Biochemist: The target is a bacterial protein containing an HPt domain. What is its binding site like?

Structural biologist: It combines an extended stretch of strand and loop near the N-terminus with helical surfaces bearing hydrophobic and charged side chains.

Biochemist: The target sequence is: MTDHTDYTHYIEDNTEFITPPNIIKSKVGHGGIPEERLRKCQEFIESNTIDFKPYAEEHLNNINGILKLSQGTKSDDSKKEYLEEISQNIMQLKASGSMFGFHAVTQIADTVLNFVERATTVNDDLYKIIESHNACLTLVLSQNIKGNNVKKINVLTNELYDAIDRYENKYTDHE

The starting minibinder, 75 residues long, is: MKNLSKKQLKYIREAIYNSHDFFLKILINFLPNLKDVDIDIQIIYDFDTGIATFIATFKSKIKDEIKDITMTIEL

Structure prediction before any mutation:
Amino acid sequence: MTDHTDYTHYIEDNTEFITPPNIIKSKVGHGGIPEERLRKCQEFIESNTIDFKPYAEEHLNNINGILKLSQGTKSDDSKKEYLEEISQNIMQLKASGSMFGFHAVTQIADTVLNFVERATTVNDDLYKIIESHNACLTLVLSQNIKGNNVKKINVLTNELYDAIDRYENKYTDHE
Amino acid sequence: MKNLSKKQLKYIREAIYNSHDFFLKILINFLPNLKDVDIDIQIIYDFDTGIATFIATFKSKIKDEIKDITMTIEL
């Protein structure tokens, strides 16, 4: 809902301080701070009970749609722009995964995001890796796999990470 | 200390903006129509850790009372 152009930023040392635009305003009255409601709000944030799946699906669907657009064009400049849009959606999945307690989503998205930013060639092998990323995240979400370093996540991601390694060997080892 | 490209910083900020919108939705759902309370939101991003912290500060106008609600994400 907030206009992104209205944020103010300043950096001091190794920290960025960001002030959002005009936020919730208090009404005149005699209410004061509703301590119980604040406590419940904080508990809700910490419990990670909010359904992440609809939020994640928006970004996964965006990626799938952009992949089709990229496959349908011959322009290398357009493919690069489409890849940037895909990266933006992967970053949103990375951030929202940690916010909703799906650390596996964050871990997988981070790995693929870093790979996509290193990739020099937009080709079918790259598309397959991005599709595999989406498939992995879909499984993590459908099976409600939360937490870090779950053995089941490692089984699901082995083929994805192996494909990334093969891509980098194939396209970065050329003289 | 991370050296971030302009592109990486753009992605991080966009993720922060979207997460702020989500934080606002939570706050509004639990705390609508507060009276005599000043509400301020600050976002702090640590480049070394990659952690963004969203802090809503609630300050009573009628008592000497301050409370915070926080949310963190990893970027």

What is the evidence?

Structural biologist: Every structure and every effect on binding here is computed, not measured. Each design is compared with the parent sequence, the best so far.

Biochemist: What does His20Tyr do in the binder's first helix?

Structural biologist: The modelled interface improves, and this becomes the parent sequence. Histidine hydrogen-bonds to target Tyr7 and packs against it and Pro20. Tyrosine gives up that bond but keeps the packing, and also reaches target Pro21, hydrogen-bonding to its backbone. The longer aromatic side chain probably suits this proline-rich patch.

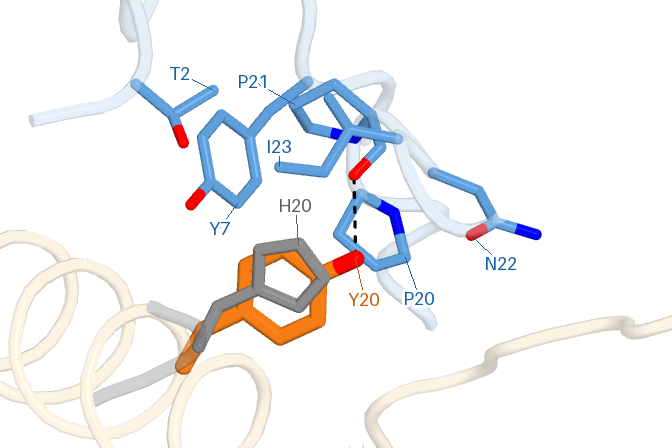
His20Tyr near target Tyr7, Pro20 and Pro21, with the old side chain gray, the new one orange and target residues blue. In every panel, a dashed line is a polar contact in that particular model; the text follows the consensus of the predictions, so the two can differ.

Biochemist: And Leu24Gln, a turn further along?

Structural biologist: The modelled interface deteriorates. Glutamine keeps leucine's packing on target Ile23 and Ile24 and adds a hydrogen bond to the Ile23 backbone. However, binder Leu34 loses its hold on target Ser26 and Lys27, which may outweigh the gain.

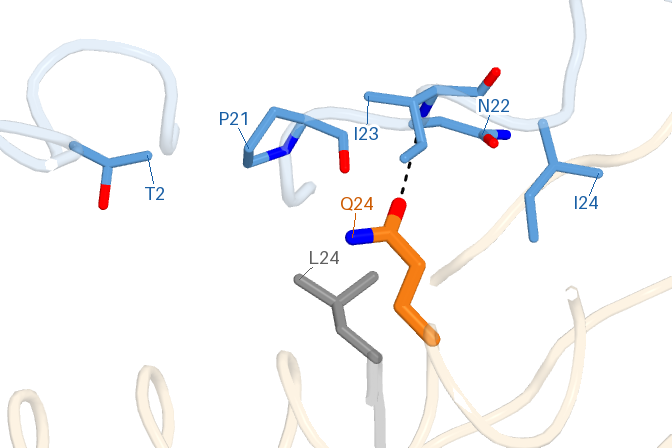
Leu24Gln beside target Ile23 and Ile24.

Biochemist: What about Phe30Asn, at the end of that helix?

Structural biologist: The modelled interface holds level. Phenylalanine lies against target Lys40, Cys41 and Phe44, with a backbone hydrogen bond to Arg37; asparagine touches only Cys41. The ring appears dispensable.

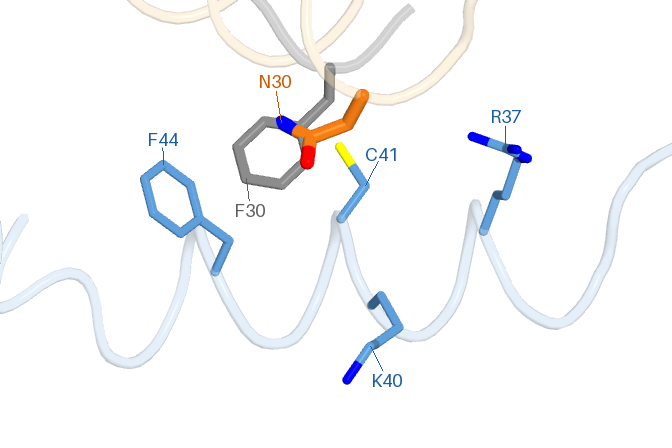
Phe30Asn near target Arg37, Lys40, Cys41 and Phe44.

Biochemist: And Ile69His, in the third strand?

Structural biologist: The modelled interface deteriorates sharply. Isoleucine packs against target Leu38 and Cys41, whereas the histidine design has no reliably predicted binding position. A polar ring may fit this hydrophobic spot poorly.

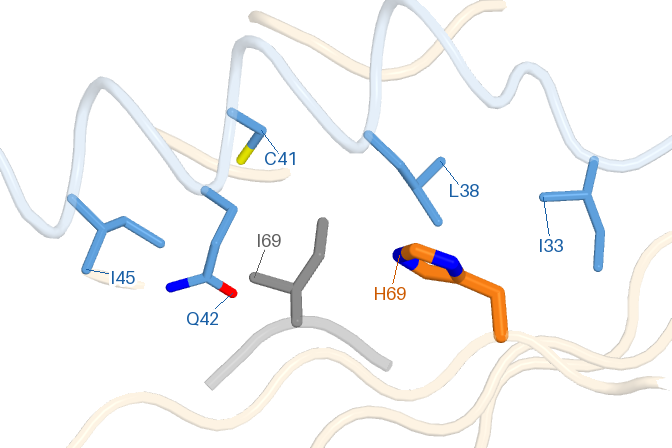
Ile69His laid onto the earlier design's pose, near target Leu38, Cys41 and Ile45.

Biochemist: What does Phe58Tyr do in the second strand?

Structural biologist: It leaves the modelled interface about the same. Either ring rests on target Ile33 and Leu38, and the hydroxyl finds no hydrogen-bond partner on the target. The parent sequence still carries only His20Tyr.

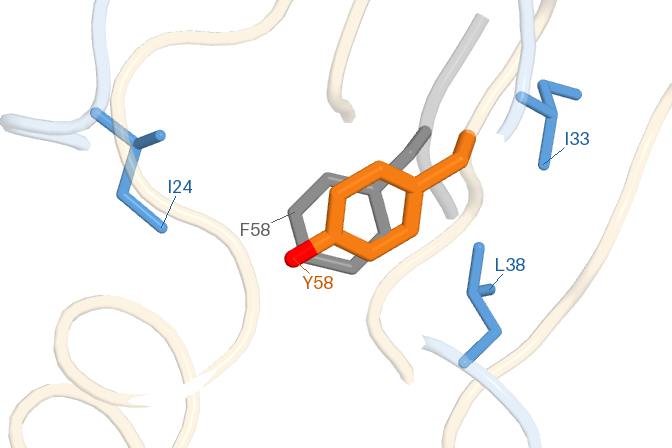
Phe58Tyr beside target Ile33 and Leu38.

Biochemist: How does Tyr11Arg+Leu24Gln+Phe30Asn fare, all in the first helix?

Structural biologist: The modelled interface improves, and all three swaps enter the parent sequence. Tyr11 packs on target Met91 and Glu117. Arginine keeps those contacts, adds Ser87 and Gln88, and forms salt bridges with Glu84 and Glu117. Gln24 and Asn30 make the same contacts as before. Since neither helps alone, arginine's charge pairing is the likeliest explanation, though no design isolates it.

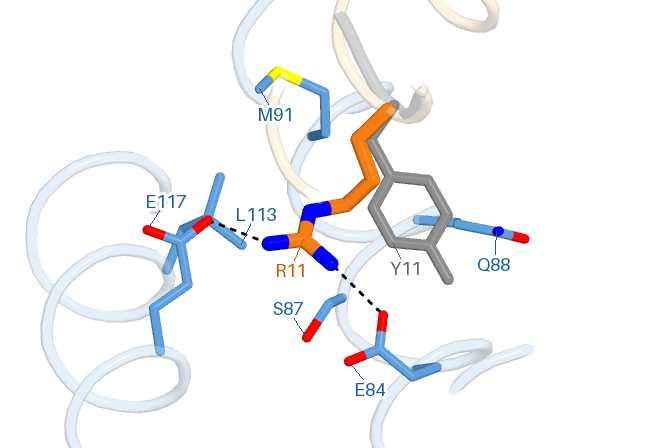
Tyr11Arg near target Glu84, Met91 and Glu117, with the old binder laid onto the new pose.

Biochemist: And Arg11Leu+Asp21Leu+Pro32Leu, in that helix and the following loop?

Structural biologist: Here the modelled interface deteriorates. Leu11 packs on target Ser87, Gln88 and Met91 but cannot form the salt bridges. Position 21 loses a faint contact with target Tyr7, and position 32 trades packing on target Arg37 for a backbone hydrogen bond. The lost charge plausibly matters, but the swaps cannot be separated.

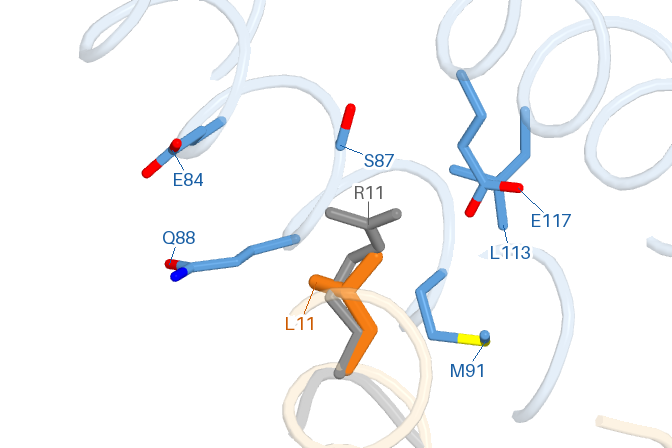
Arg11Leu near target Glu84, Met91 and Glu117.

Biochemist: What about Ile26Leu+Gln42Tyr+Tyr45Leu, spanning the first helix and first strand?

Structural biologist: There is no real change in the modelled interface. Leu26 keeps target Ile45 but loses Phe44. Tyr42 gives up glutamine's hydrogen bonds to target Ile18 and Thr19. Leu45 preserves the backbone pairing with target Glu16, which needs no particular side chain.

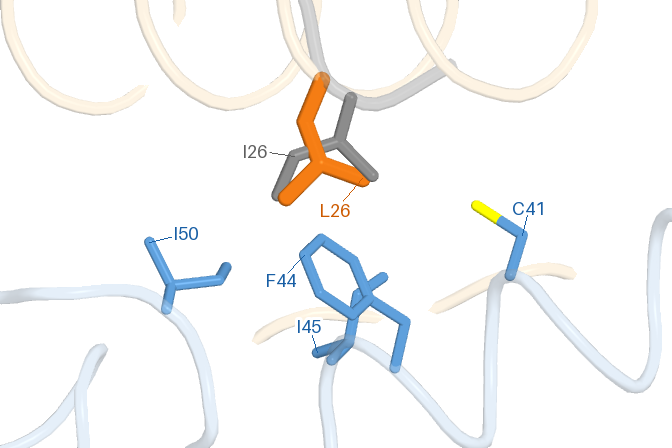
Ile26Leu near target Phe44 and Ile45.

Biochemist: And Gln8Asn+Lys35Leu+Ile41Tyr?

Structural biologist: The modelled interface stays about level. In the helix, the shorter Asn8 loses the hydrogen bond to target Glu117. In the loop, Leu35 keeps its backbone bond to target Gly32 and adds packing on Lys27. In the strand, Tyr41 adds target Ile24 to Pro20 and Asn22. Gains and losses may cancel.

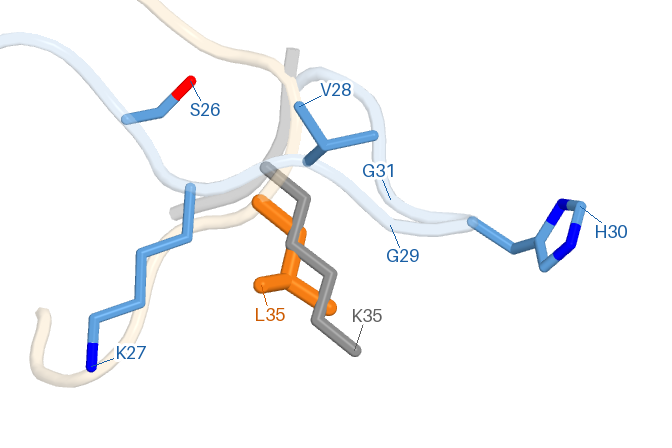
Lys35Leu near target Lys27 and Gly29.

Biochemist: What does Asp40Gln do in the first strand?

Structural biologist: The modelled interface improves, and the swap joins the parent sequence. Aspartate only grazes target Asn22, and glutamine has no lasting contact. Binder Asp36 regains a hydrogen bond to the target Gly29 backbone. Removing a negative charge might help indirectly, but the local contacts don't explain the result.

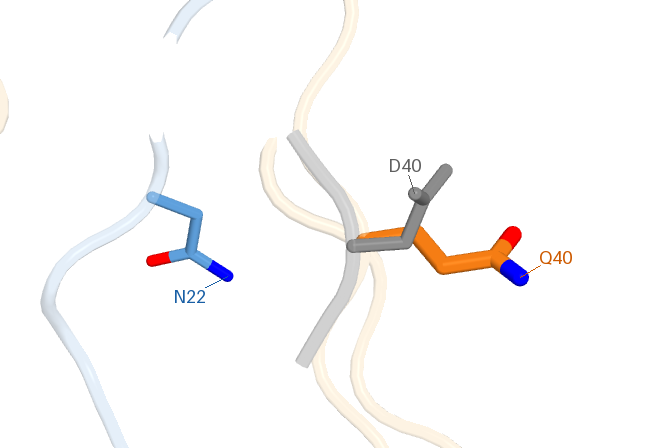
Asp40Gln near target Asn22.

Biochemist: How about Ile16Ala+Gln24Lys+Phe47Asp?

Structural biologist: A large deterioration of the modelled interface follows. In the helix, Ala16 loses target Ile18, and Lys24 loses target Ile23 and Ile24. Phe47, in the loop after the first strand, packs on target Ile11, Asn14, Thr15 and Glu16; aspartate merely hydrogen-bonds to Asn14. Losing so much packing is the probable cause, with no single swap shown responsible.

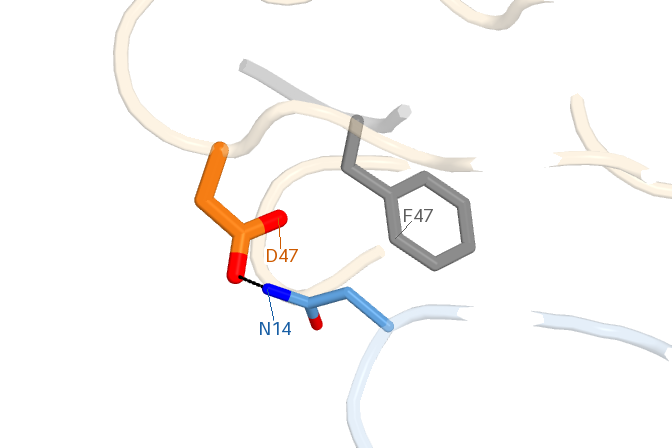
Phe47Asp near target Asn14, with the old binder laid onto the new pose.

Biochemist: And Asp68Leu+Ile69Val+Glu74His, in the third strand?

Structural biologist: The modelled interface deteriorates. Position 68 brushes target Gln42 either way. The smaller Val69 keeps target Leu38 but loses Cys41, while His74 keeps target Ser98 but loses Thr106. Thinner packing at 69 would fit that position's apparent sensitivity, though the other swaps may contribute.

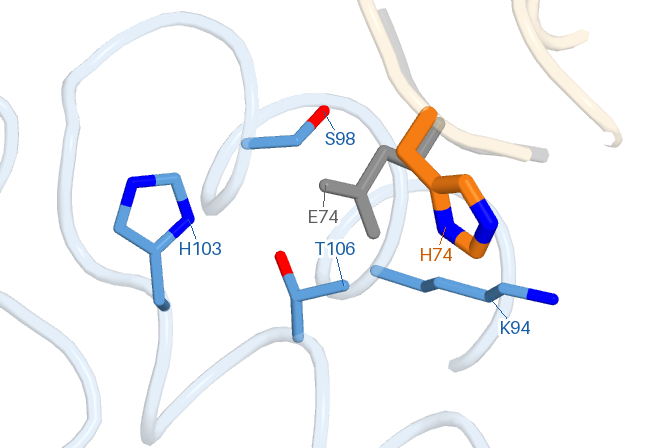
Glu74His near target Ser98 and Thr106.

Biochemist: What happens with Leu27Ile+Val37Lys+Ile62Leu?

Structural biologist: This design's modelled interface deteriorates too. Helix position 27 still packs on target Ile24, and loop position 62 loses only a marginal contact with target Gly31. Val37, in the first strand, packs on target Gly32 and Ile33 and hydrogen-bonds through its backbone to Ser26. Lysine loses all of this, suggesting that a long, charged side chain fits poorly there.

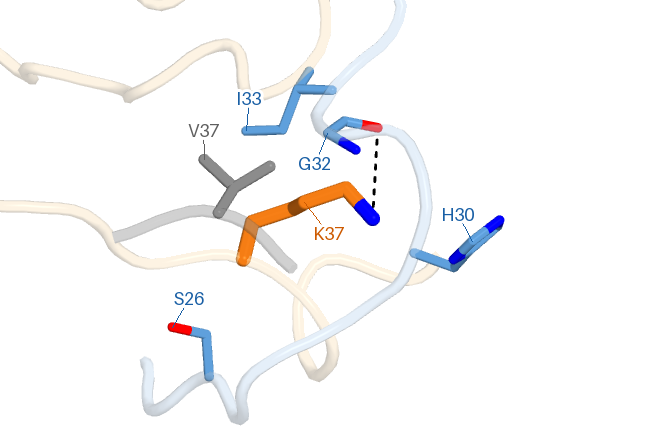
Val37Lys near target Ser26, Gly32 and Ile33.

Biochemist: And Gln24Leu+Ile43Tyr+Phe47Leu?

Structural biologist: The modelled interface again deteriorates. Leu24 keeps its packing but drops the hydrogen bond to target Ile23. In the first strand, Tyr43 still touches target Ile18 and Pro20 but loses the backbone pairing with Ile18. Leu47 only skims target Thr15, so hydrophobicity alone may not replace the phenylalanine ring.

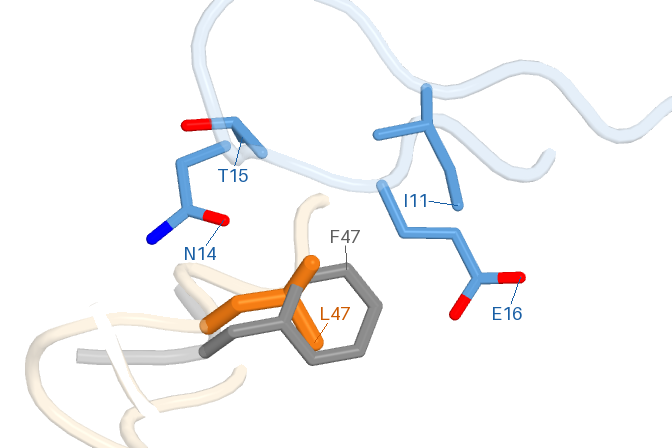
Phe47Leu near target Ile11, Asn14, Thr15 and Glu16.

Biochemist: What about Arg11Tyr+Ile26Phe+Asp46Tyr?

Structural biologist: The modelled interface deteriorates greatly. Tyr11 keeps the packing but loses the salt bridges to target Glu84 and Glu117. Phe26 adds target Cys41 and Ile50 to Phe44 and Ile45. Tyr46, in the first strand, trades a faint contact with target Asn14 for packing on Thr15. The extra contacts do not compensate; lost charge pairing and crowding are both possible causes.

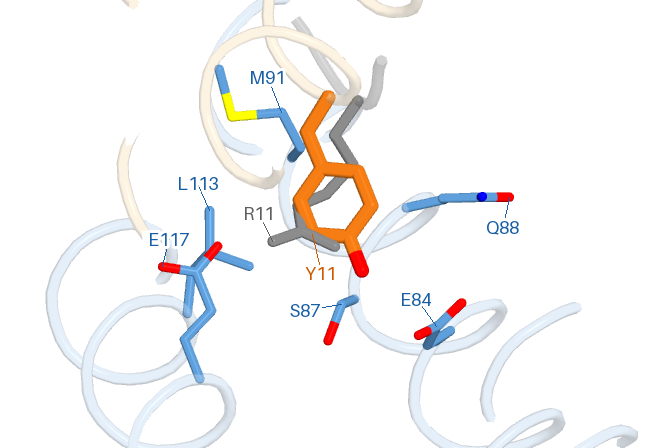
Arg11Tyr near target Glu84, Met91 and Glu117.

Biochemist: And Glu74Lys, near the binder's C-terminus?

Structural biologist: The modelled interface is essentially unchanged. Lysine loses glutamate's packing on target Ser98 and Thr106 but retains the backbone hydrogen bond to Ser98. Charge seems to matter little here.

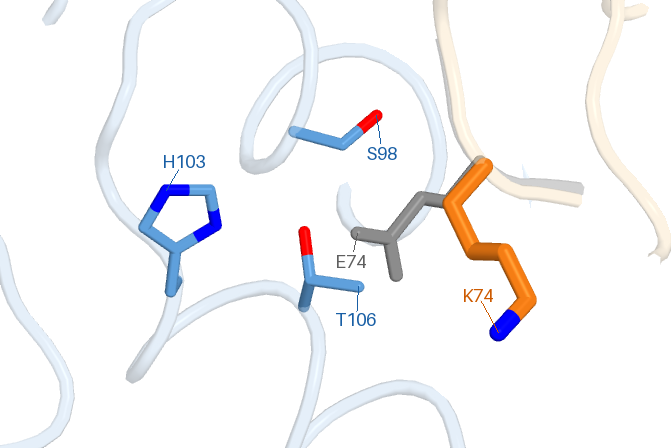
Glu74Lys near target Ser98, His103 and Thr106.

Biochemist: Which design is best overall?

Structural biologist: The one carrying Tyr11Arg+His20Tyr+Leu24Gln+Phe30Asn+Asp40Gln. Its modelled interface is confidently predicted and greatly improved over the start.

Its sequence is: MKNLSKKQLKRIREAIYNSYDFFQKILINNLPNLKDVDIQIQIIYDFDTGIATFIATFKSKIKDEIKDITMTIEL

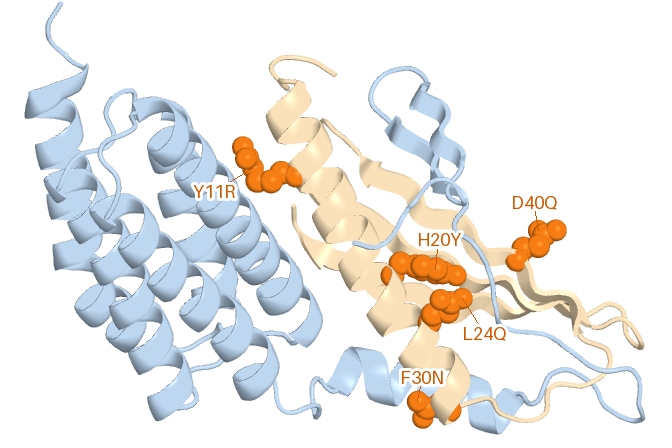
The final complex, with the target pale blue, the binder pale orange and side chains that differ from the start as orange spheres.

Biochemist: So what does this target want from a binder?

Structural biologist: The predictions favor tyrosine at binder position 20, against target Tyr7, Pro20 and Pro21, and isoleucine at 69, against target Leu38 and Cys41. Neutral glutamine is preferred to aspartate at 40, for unclear reasons.

Combined swaps suggest, less firmly, arginine at 11 between target Glu84 and Glu117, valine at 37 beside target Ile33, and phenylalanine at 47 against target Ile11. Binder Ile43 and Tyr45 pair backbones with the target's strand, while binder residues 34 to 37 grip its loop around Ser26 and Lys27.

Binder positions 30, 58 and 74 tolerate some change, and glutamine at 24 is favored only alongside other swaps. The predictions argue against histidine at 69 and, more tentatively, against removing the positive charge at 11 or putting charged residues at the packing positions 24, 37 and 47.